Client: The lone tryptophan of my target, a DUF4224 domain-containing protein from Xanthomonadales, sits in a largely helical site. How does my nanobody meet it?

The target is: MSALLTPDDLQALTHKRQPAAQIRELRRMGLQPIVRADGTPAITWDAVNARMQGQAAKPRPQLNLRAFQKAG

The starting nanobody is: EVQLVESGGGLVQPGGSLRLSCAASGYTSSIPVTGWYRQAPGKGREFVAAILSRGSTNYADSVKGRFTISRDNSKNTVYLQMNSLRAEDTAVYYCAAWPSRYVGGAYWGQGTQVTVSS

Folding the sequences together gives this model.
């Protein structure tokens, strides 16, 4: 398992203190946090570093890809 | 808009050292993640190191103990100190920064060439 971001790392990354707000911001950034039983997000450095390497200026998949999906 | 300028690349012998710099300009006050990536000829781009705005760092296994990422917030500059360089470290090194309000990805510099050769 790759290293997880600490609570301080999550605040630095999201600029939010509350877990629900952190989760929303991570998802806006195109990340997929795991939500722990206590409601806090878990995300790995691998996920952050891979997303950073991803697509400059691409729209968030949840917003644009679903709007353009063709009926199967 | 954020512009990134890499510098410090060059030709160095195996075992040598180089320090790369990534100077950020424009809207730089809110960059939570800055990182270094590299691409060798004929290979994909790979992660090297990243630093968060509060100083927490992460490294690829291949560079741990040899490379150090650091930040000077007064100069809006992130550094990569590369020690004990090997031929396999030869690549174009790219700086990337992820501004907090930009959800589509990172801004990238144009890269700086590092060549490790005897």
């Amino acid at each position: 398992m790759s290293a997880l971001l600490t609570p301080d790392d999550l605040q630095a990354l999201t600029h939010k203190r509350q877990p629900a707000a952190q989760i929303r911001e991570l998802r806006r950034m195109g990340l997929q946090p795991i939500v722990r039983a206590d409601g806090t997000p878990a995300i790995t450095w691998d996920a952050v570093n891979a997303r950073m390497q991803g697509q400059a200026a691409k729209p968030r998949p949840q917003l644009n890809l679903r709007a353009f999906q063709k009926a199967g | 808009e954020v512009q990134l300028v890499e510098s410090g690349g060059g030709l160095v012998q195996p075992g040598g050292s180089l320090r790369l710099s990534c100077a950020a300009s424009g809207y730089t006050s809110s960059i939570p993640v800055t990182g270094w990536y590299r691409q060798a000829p004929g290979k994909g781009r790979e992660f090297v190191a990243a630093i968060l705005s509060r100083g927490s760092t992460n490294y690829a296994d291949s560079v741990k103990g040899r490379f150090t990422i650091s930040r000077d917030n007064s100069k809006n500059t992130v550094y990569l100190q590369m020690n004990s360089l090997r031929a396999e470290d030869t690549a174009v090194y790219y700086c990337a920064a992820w501004p907090s309000r930009y959800v589509g990805g990172a801004y990238w510099g144009q890269g700086t060439q590092v060549t490790v050769s005897s």

Consultant: That is Trp45, and the binder's CDR2 rests against it through Ala50, Leu52 and Asn58. Nearby, target Met52 touches binder Val33, Tyr37, Trp98 and Ala106. All the structures and binding effects we discuss are computed, not measured. Each variant is compared with its parent, the best design up to that point.

Client: What does changing binder asparagine 58 to aspartate do?

Consultant: It is predicted to diminish binding sharply. Asn58 lies against target Trp45 and hydrogen-bonds to target Asn49, while the variant has no reliable bound arrangement. Aspartate has a similar shape but is charged and cannot donate a side-chain hydrogen bond, so the neutral amide may matter here.

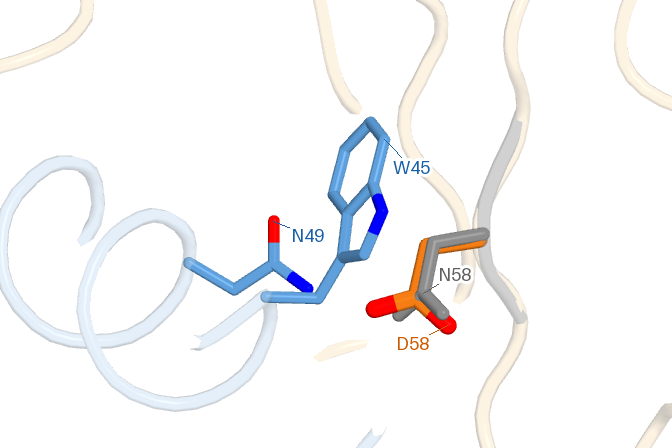
Asparagine 58 to aspartate is overlaid on the parent's pose, with the old side chain gray, the new one orange, and target Trp45 and Asn49 blue. These views use one predicted model apiece and draw its polar contacts as dashes; the discussion ignores those that don't recur across predictions.

Client: And asparagine 58 to glycine, with glycine 105 to tyrosine in CDR3?

Consultant: This variant scores far below the parent and cannot be placed with confidence. Glycine removes the amide that meets target Trp45 and Asn49, while tyrosine adds bulk where Gly105 grazes target Arg51, Gln55 and Ala56. Either substitution could be responsible.

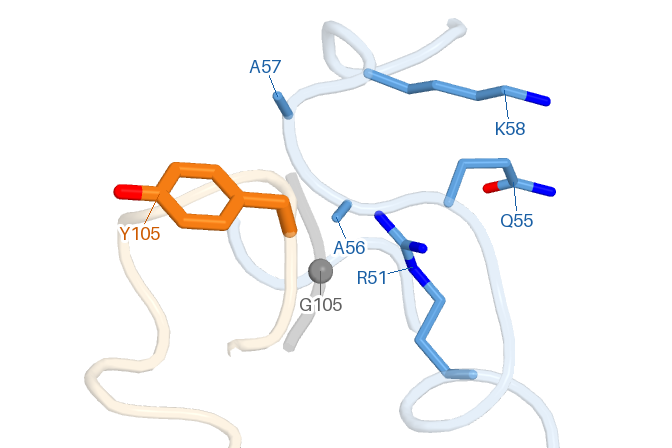
Glycine 105 to tyrosine is overlaid on the parent's pose near target Arg51, Gln55, Ala56, Ala57 and Lys58.

Client: What about leucine 52 to tyrosine, with glycine 105 to alanine?

Consultant: It is a much poorer predicted binder, again without a dependable pose. Binder Leu52 fits against target Asp9 and Trp45, where an aromatic ring may be too large, though the methyl added at 105 could also contribute.

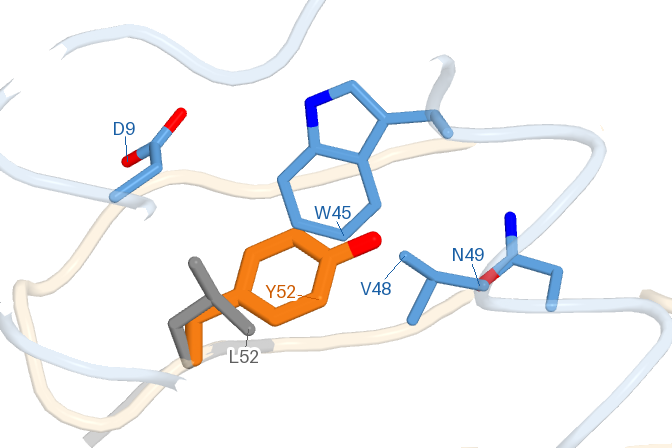
Leucine 52 to tyrosine is overlaid on the parent's pose beside target Asp9, Trp45, Val48 and Asn49.

Client: How does serine 56 to tyrosine fare, in CDR2?

Consultant: It is predicted to destabilize the complex severely. Ser56 hydrogen-bonds to target Asp9, and no convincing pose emerges for the variant. Tyrosine also has a hydroxyl, but probably holds it too far out to serve the same partner.

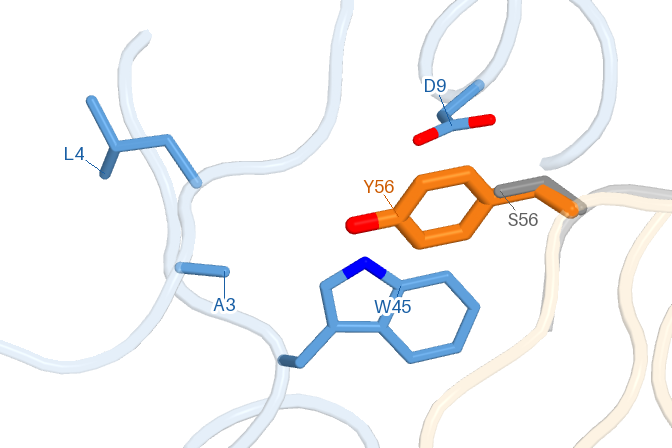
Serine 56 to tyrosine is overlaid on the parent's pose near target Ala3, Leu4, Asp9 and Trp45.

Client: And valine 33 to leucine, in CDR1?

Consultant: That is predicted to boost binding greatly, and the variant becomes the parent. Valine touches only target Met52, whereas leucine also reaches Leu13 and Trp45. The longer side chain seems to fill the space between these hydrophobic residues. Elsewhere, binder Leu52 gains contact with target Leu13, binder Ala96 with target Met52, and binder Tyr102 with target Met29.

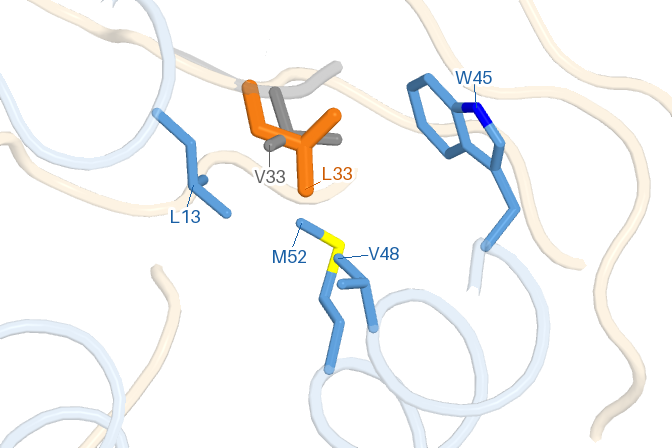
Valine 33 to leucine is shown among target Leu13, Trp45, Val48 and Met52.

Client: What about threonine 28 to isoleucine in CDR1, with proline 99 to threonine in CDR3?

Consultant: The pair scores about level with the parent and is not kept. Neither position holds a steady target contact before or after. Binder Val103 picks up target Arg60, while binder Ala96 lets go of Met52.

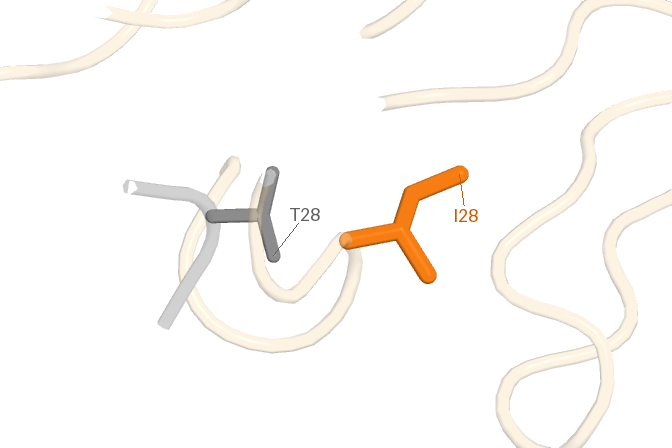
Threonine 28 to isoleucine is shown with the parent overlaid on the variant's pose and no target residue close enough to draw.

Client: Suppose arginine 54 to histidine, in CDR2, accompanies proline 99 to threonine?

Consultant: This is a better predicted binder, and both substitutions carry forward. In the parent, Arg54 forms a salt bridge with target Asp8 and touches Ala12. Histidine gives up the bridge but nestles against Asp8, Asp9 and Ala12, hydrogen-bonding to Asp9. Thr99 has no steady contact, and binder Ala96 again loses Met52. The ring's fit is a plausible explanation, although histidine is not tested alone.

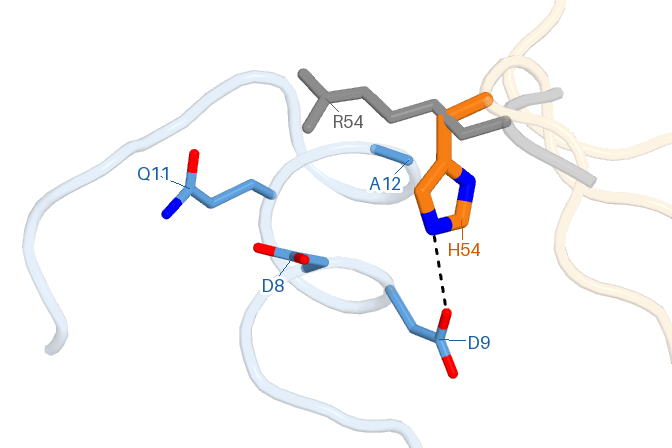
Arginine 54 to histidine is shown beside target Asp8, Asp9, Gln11 and Ala12.

Client: And histidine 54 to threonine, with arginine 101 to aspartate in CDR3?

Consultant: Together they are predicted to diminish binding. Threonine keeps the contact with target Asp8 and the hydrogen bond to Asp9, but loses the packing against Asp9 and Ala12. The binder also shifts, bringing its Ala50 onto target Trp45 and its Leu52 onto target Leu5. Position 101 has no steady contact either way, yet its charge reversal could still play a part.

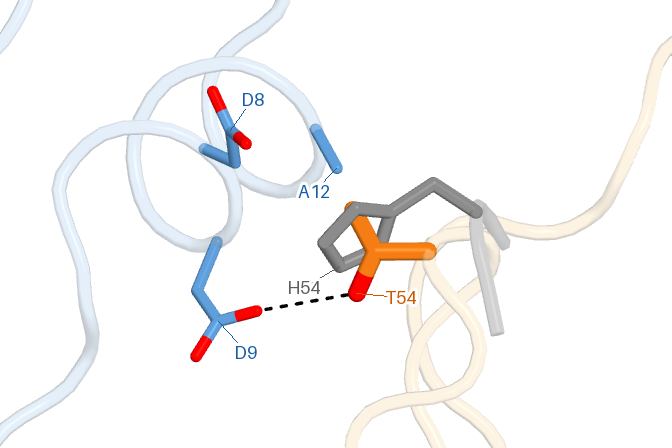
Histidine 54 to threonine is shown with target Asp8, Asp9 and Ala12.

Client: What does leucine 52 to valine do alone?

Consultant: It scores far below the parent. Valine still touches target Leu13 and Trp45, but trades Asp9 for Ala12. Binder His54 loses target Asp8, and binder Asn58 loses its hydrogen bond to Asn49, although binder Trp98 gains target Leu31. The shorter, beta-branched side chain may seat CDR2 less well.

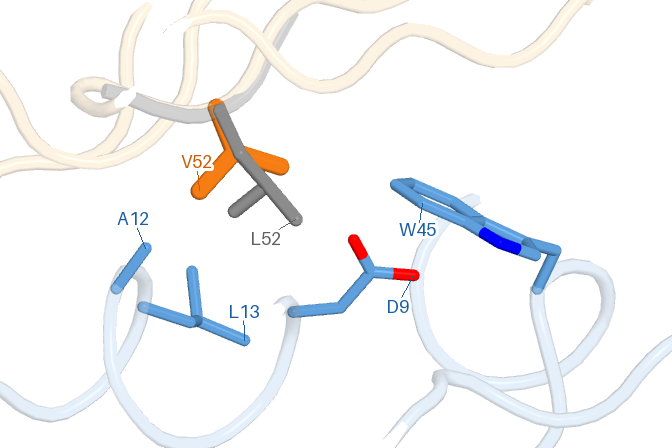
Leucine 52 to valine is shown against target Asp9, Ala12, Leu13 and Trp45.

Client: And leucine 52 to valine combined with histidine 54 to threonine?

Consultant: That is a poorer predicted binder than the parent, though by less than with valine alone. Here Val52 keeps target Asp9 and Trp45 but loses Leu13, and Thr54 touches Asp8 and hydrogen-bonds to Asp9 without reaching Ala12. Binder Trp98 adds target Leu31 and Val48. The milder drop suggests that the effects of these neighboring substitutions depend on each other.

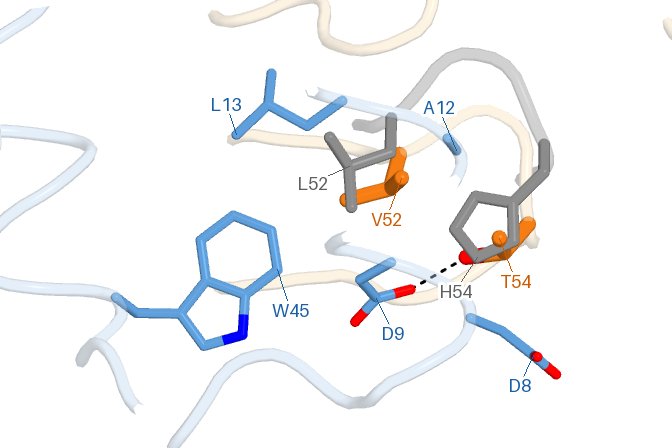
Leucine 52 to valine and histidine 54 to threonine are shown with target Asp8, Asp9, Ala12, Leu13 and Trp45.

Client: How about leucine 52 to proline, with glycine 105 to aspartate?

Consultant: They are predicted to destabilize the complex greatly, leaving no trustworthy pose. Proline may distort the backbone where leucine meets target Asp9, Leu13 and Trp45. Aspartate adds charge where glycine skims target Arg51 and Gln55, and the two effects cannot be separated.

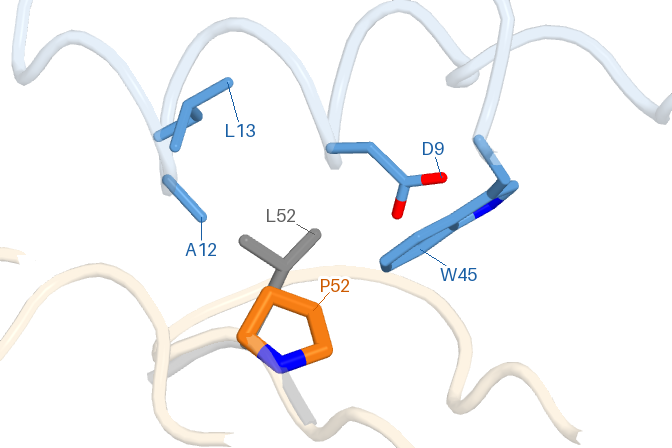
Leucine 52 to proline is overlaid on the parent's pose by target Asp9, Ala12, Leu13 and Trp45.

Client: And leucine 52 to valine, with serine 100 to arginine in CDR3?

Consultant: This variant scores far below the parent. Ser100 only brushes target Arg28, while arginine lies against target Thr14 and His15, hydrogen-bonds to the backbone of Ala12, and bonds to Arg28 through its own backbone. Val52 keeps Trp45 and gains Ala12 but loses Asp9 and Leu13. The added contacts apparently cannot make up for losing leucine.

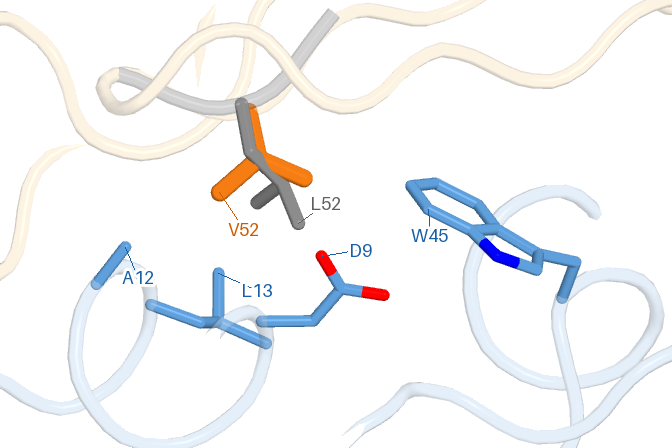
Leucine 52 to valine is shown in this paired variant near target Asp9, Ala12, Leu13 and Trp45.

Client: What happens with histidine 54 to lysine?

Consultant: It is predicted to diminish binding. Lysine retains only target Ala12, losing the contacts with Asp8 and Asp9, including the hydrogen bond. Even beside two acidic residues, shape and hydrogen-bond geometry seem to count for more than positive charge.

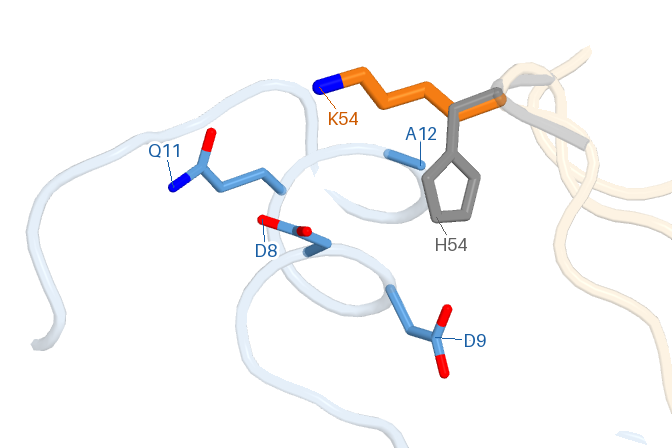
Histidine 54 to lysine is shown beside target Asp8, Asp9, Gln11 and Ala12.

Client: And serine 30 to glycine, in CDR1?

Consultant: Predicted binding is essentially unchanged, so the parent stays. Both residues make only glancing contact with target His15, which suggests the hydroxyl contributes little.

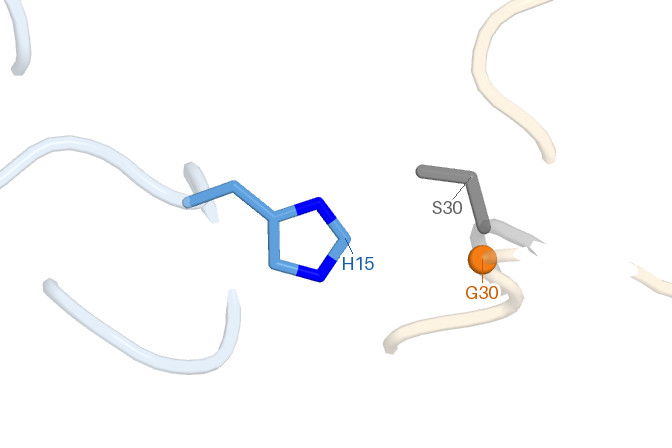
Serine 30 to glycine is shown near target His15.

Client: What about alanine 50 to isoleucine, in CDR2?

Consultant: It makes a much poorer predicted binder. Alanine just grazes target Trp45 and Asn49, whereas isoleucine presses on Trp45 and the pose shifts. Binder Asn58 loses its hydrogen bond to Asn49, and binder Tyr37 switches its bond from that residue's backbone to its side chain. The extra bulk probably pushes these partners out of register.

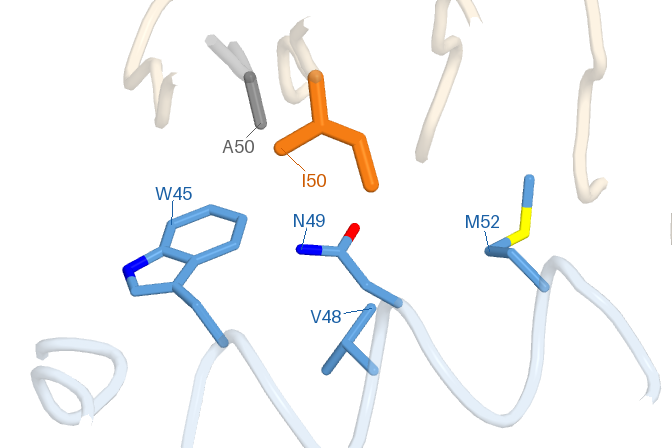
Alanine 50 to isoleucine is shown among target Trp45, Val48, Asn49 and Met52.

Client: And threonine 28 to isoleucine with proline 32 to valine, both in CDR1?

Consultant: The pair is predicted to stabilize the complex, and both are kept. Valine preserves proline's contact with target Leu13 and adds His15. Binder Trp98 gains target Leu13 and Leu31, and binder Ala96 regains Met52. Position 28 still has no steady contact, so better packing around valine is the likelier cause, though no variant isolates it.

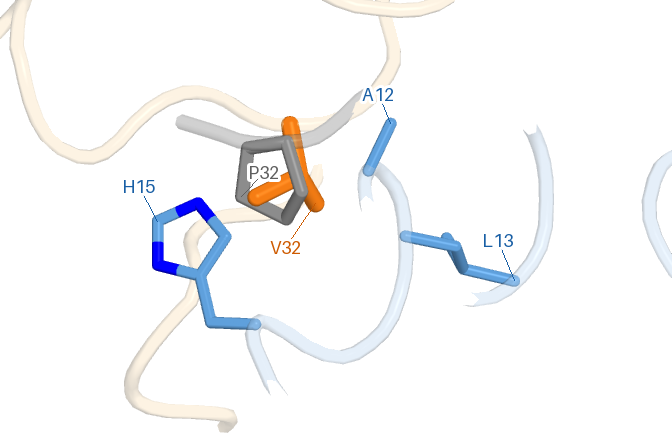
Proline 32 to valine is shown with target Ala12, Leu13 and His15.

Client: Which design comes out best overall?

Consultant: That latest variant, which scores far above the start and has a confidently predicted interface. It carries threonine 28 to isoleucine, proline 32 to valine, valine 33 to leucine, arginine 54 to histidine and proline 99 to threonine.

Its sequence is: EVQLVESGGGLVQPGGSLRLSCAASGYISSIVLTGWYRQAPGKGREFVAAILSHGSTNYADSVKGRFTISRDNSKNTVYLQMNSLRAEDTAVYYCAAWTSRYVGGAYWGQGTQVTVSS

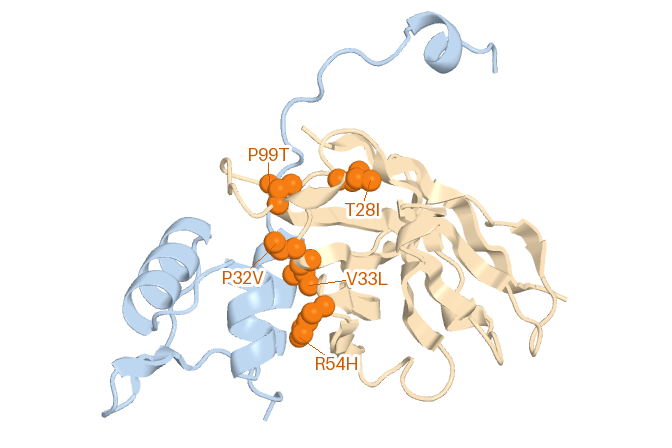
The whole final complex shows the target in pale blue, the binder in pale orange, and side chains that differ from the start as orange spheres.

Client: So what does this target want from a binder?

Consultant: The predictions favor well-fitted aliphatic side chains against target Leu13, Trp45 and Met52: leucine at binder positions 33 and 52, and probably valine at 32. Around them, they favor histidine at 54 and serine at 56 to hydrogen-bond with target Asp9, and asparagine at 58 for target Asn49. The binder's aromatic Tyr37, Trp98, Tyr102 and Trp108 cover the surface around target Met29, Met52 and Gln55, though no substitution tests them.

The predictions disfavor bulk at binder positions 50 and 56, valine at 52, lysine at 54 and aspartate at 58. Threonine at 54 and replacements for Gly105 appear only in poorer-scoring pairs, so the case against them is less certain. Throughout, predicted binding tends to benefit from new contacts when the existing CDR2 packing and hydrogen bonds stay in place.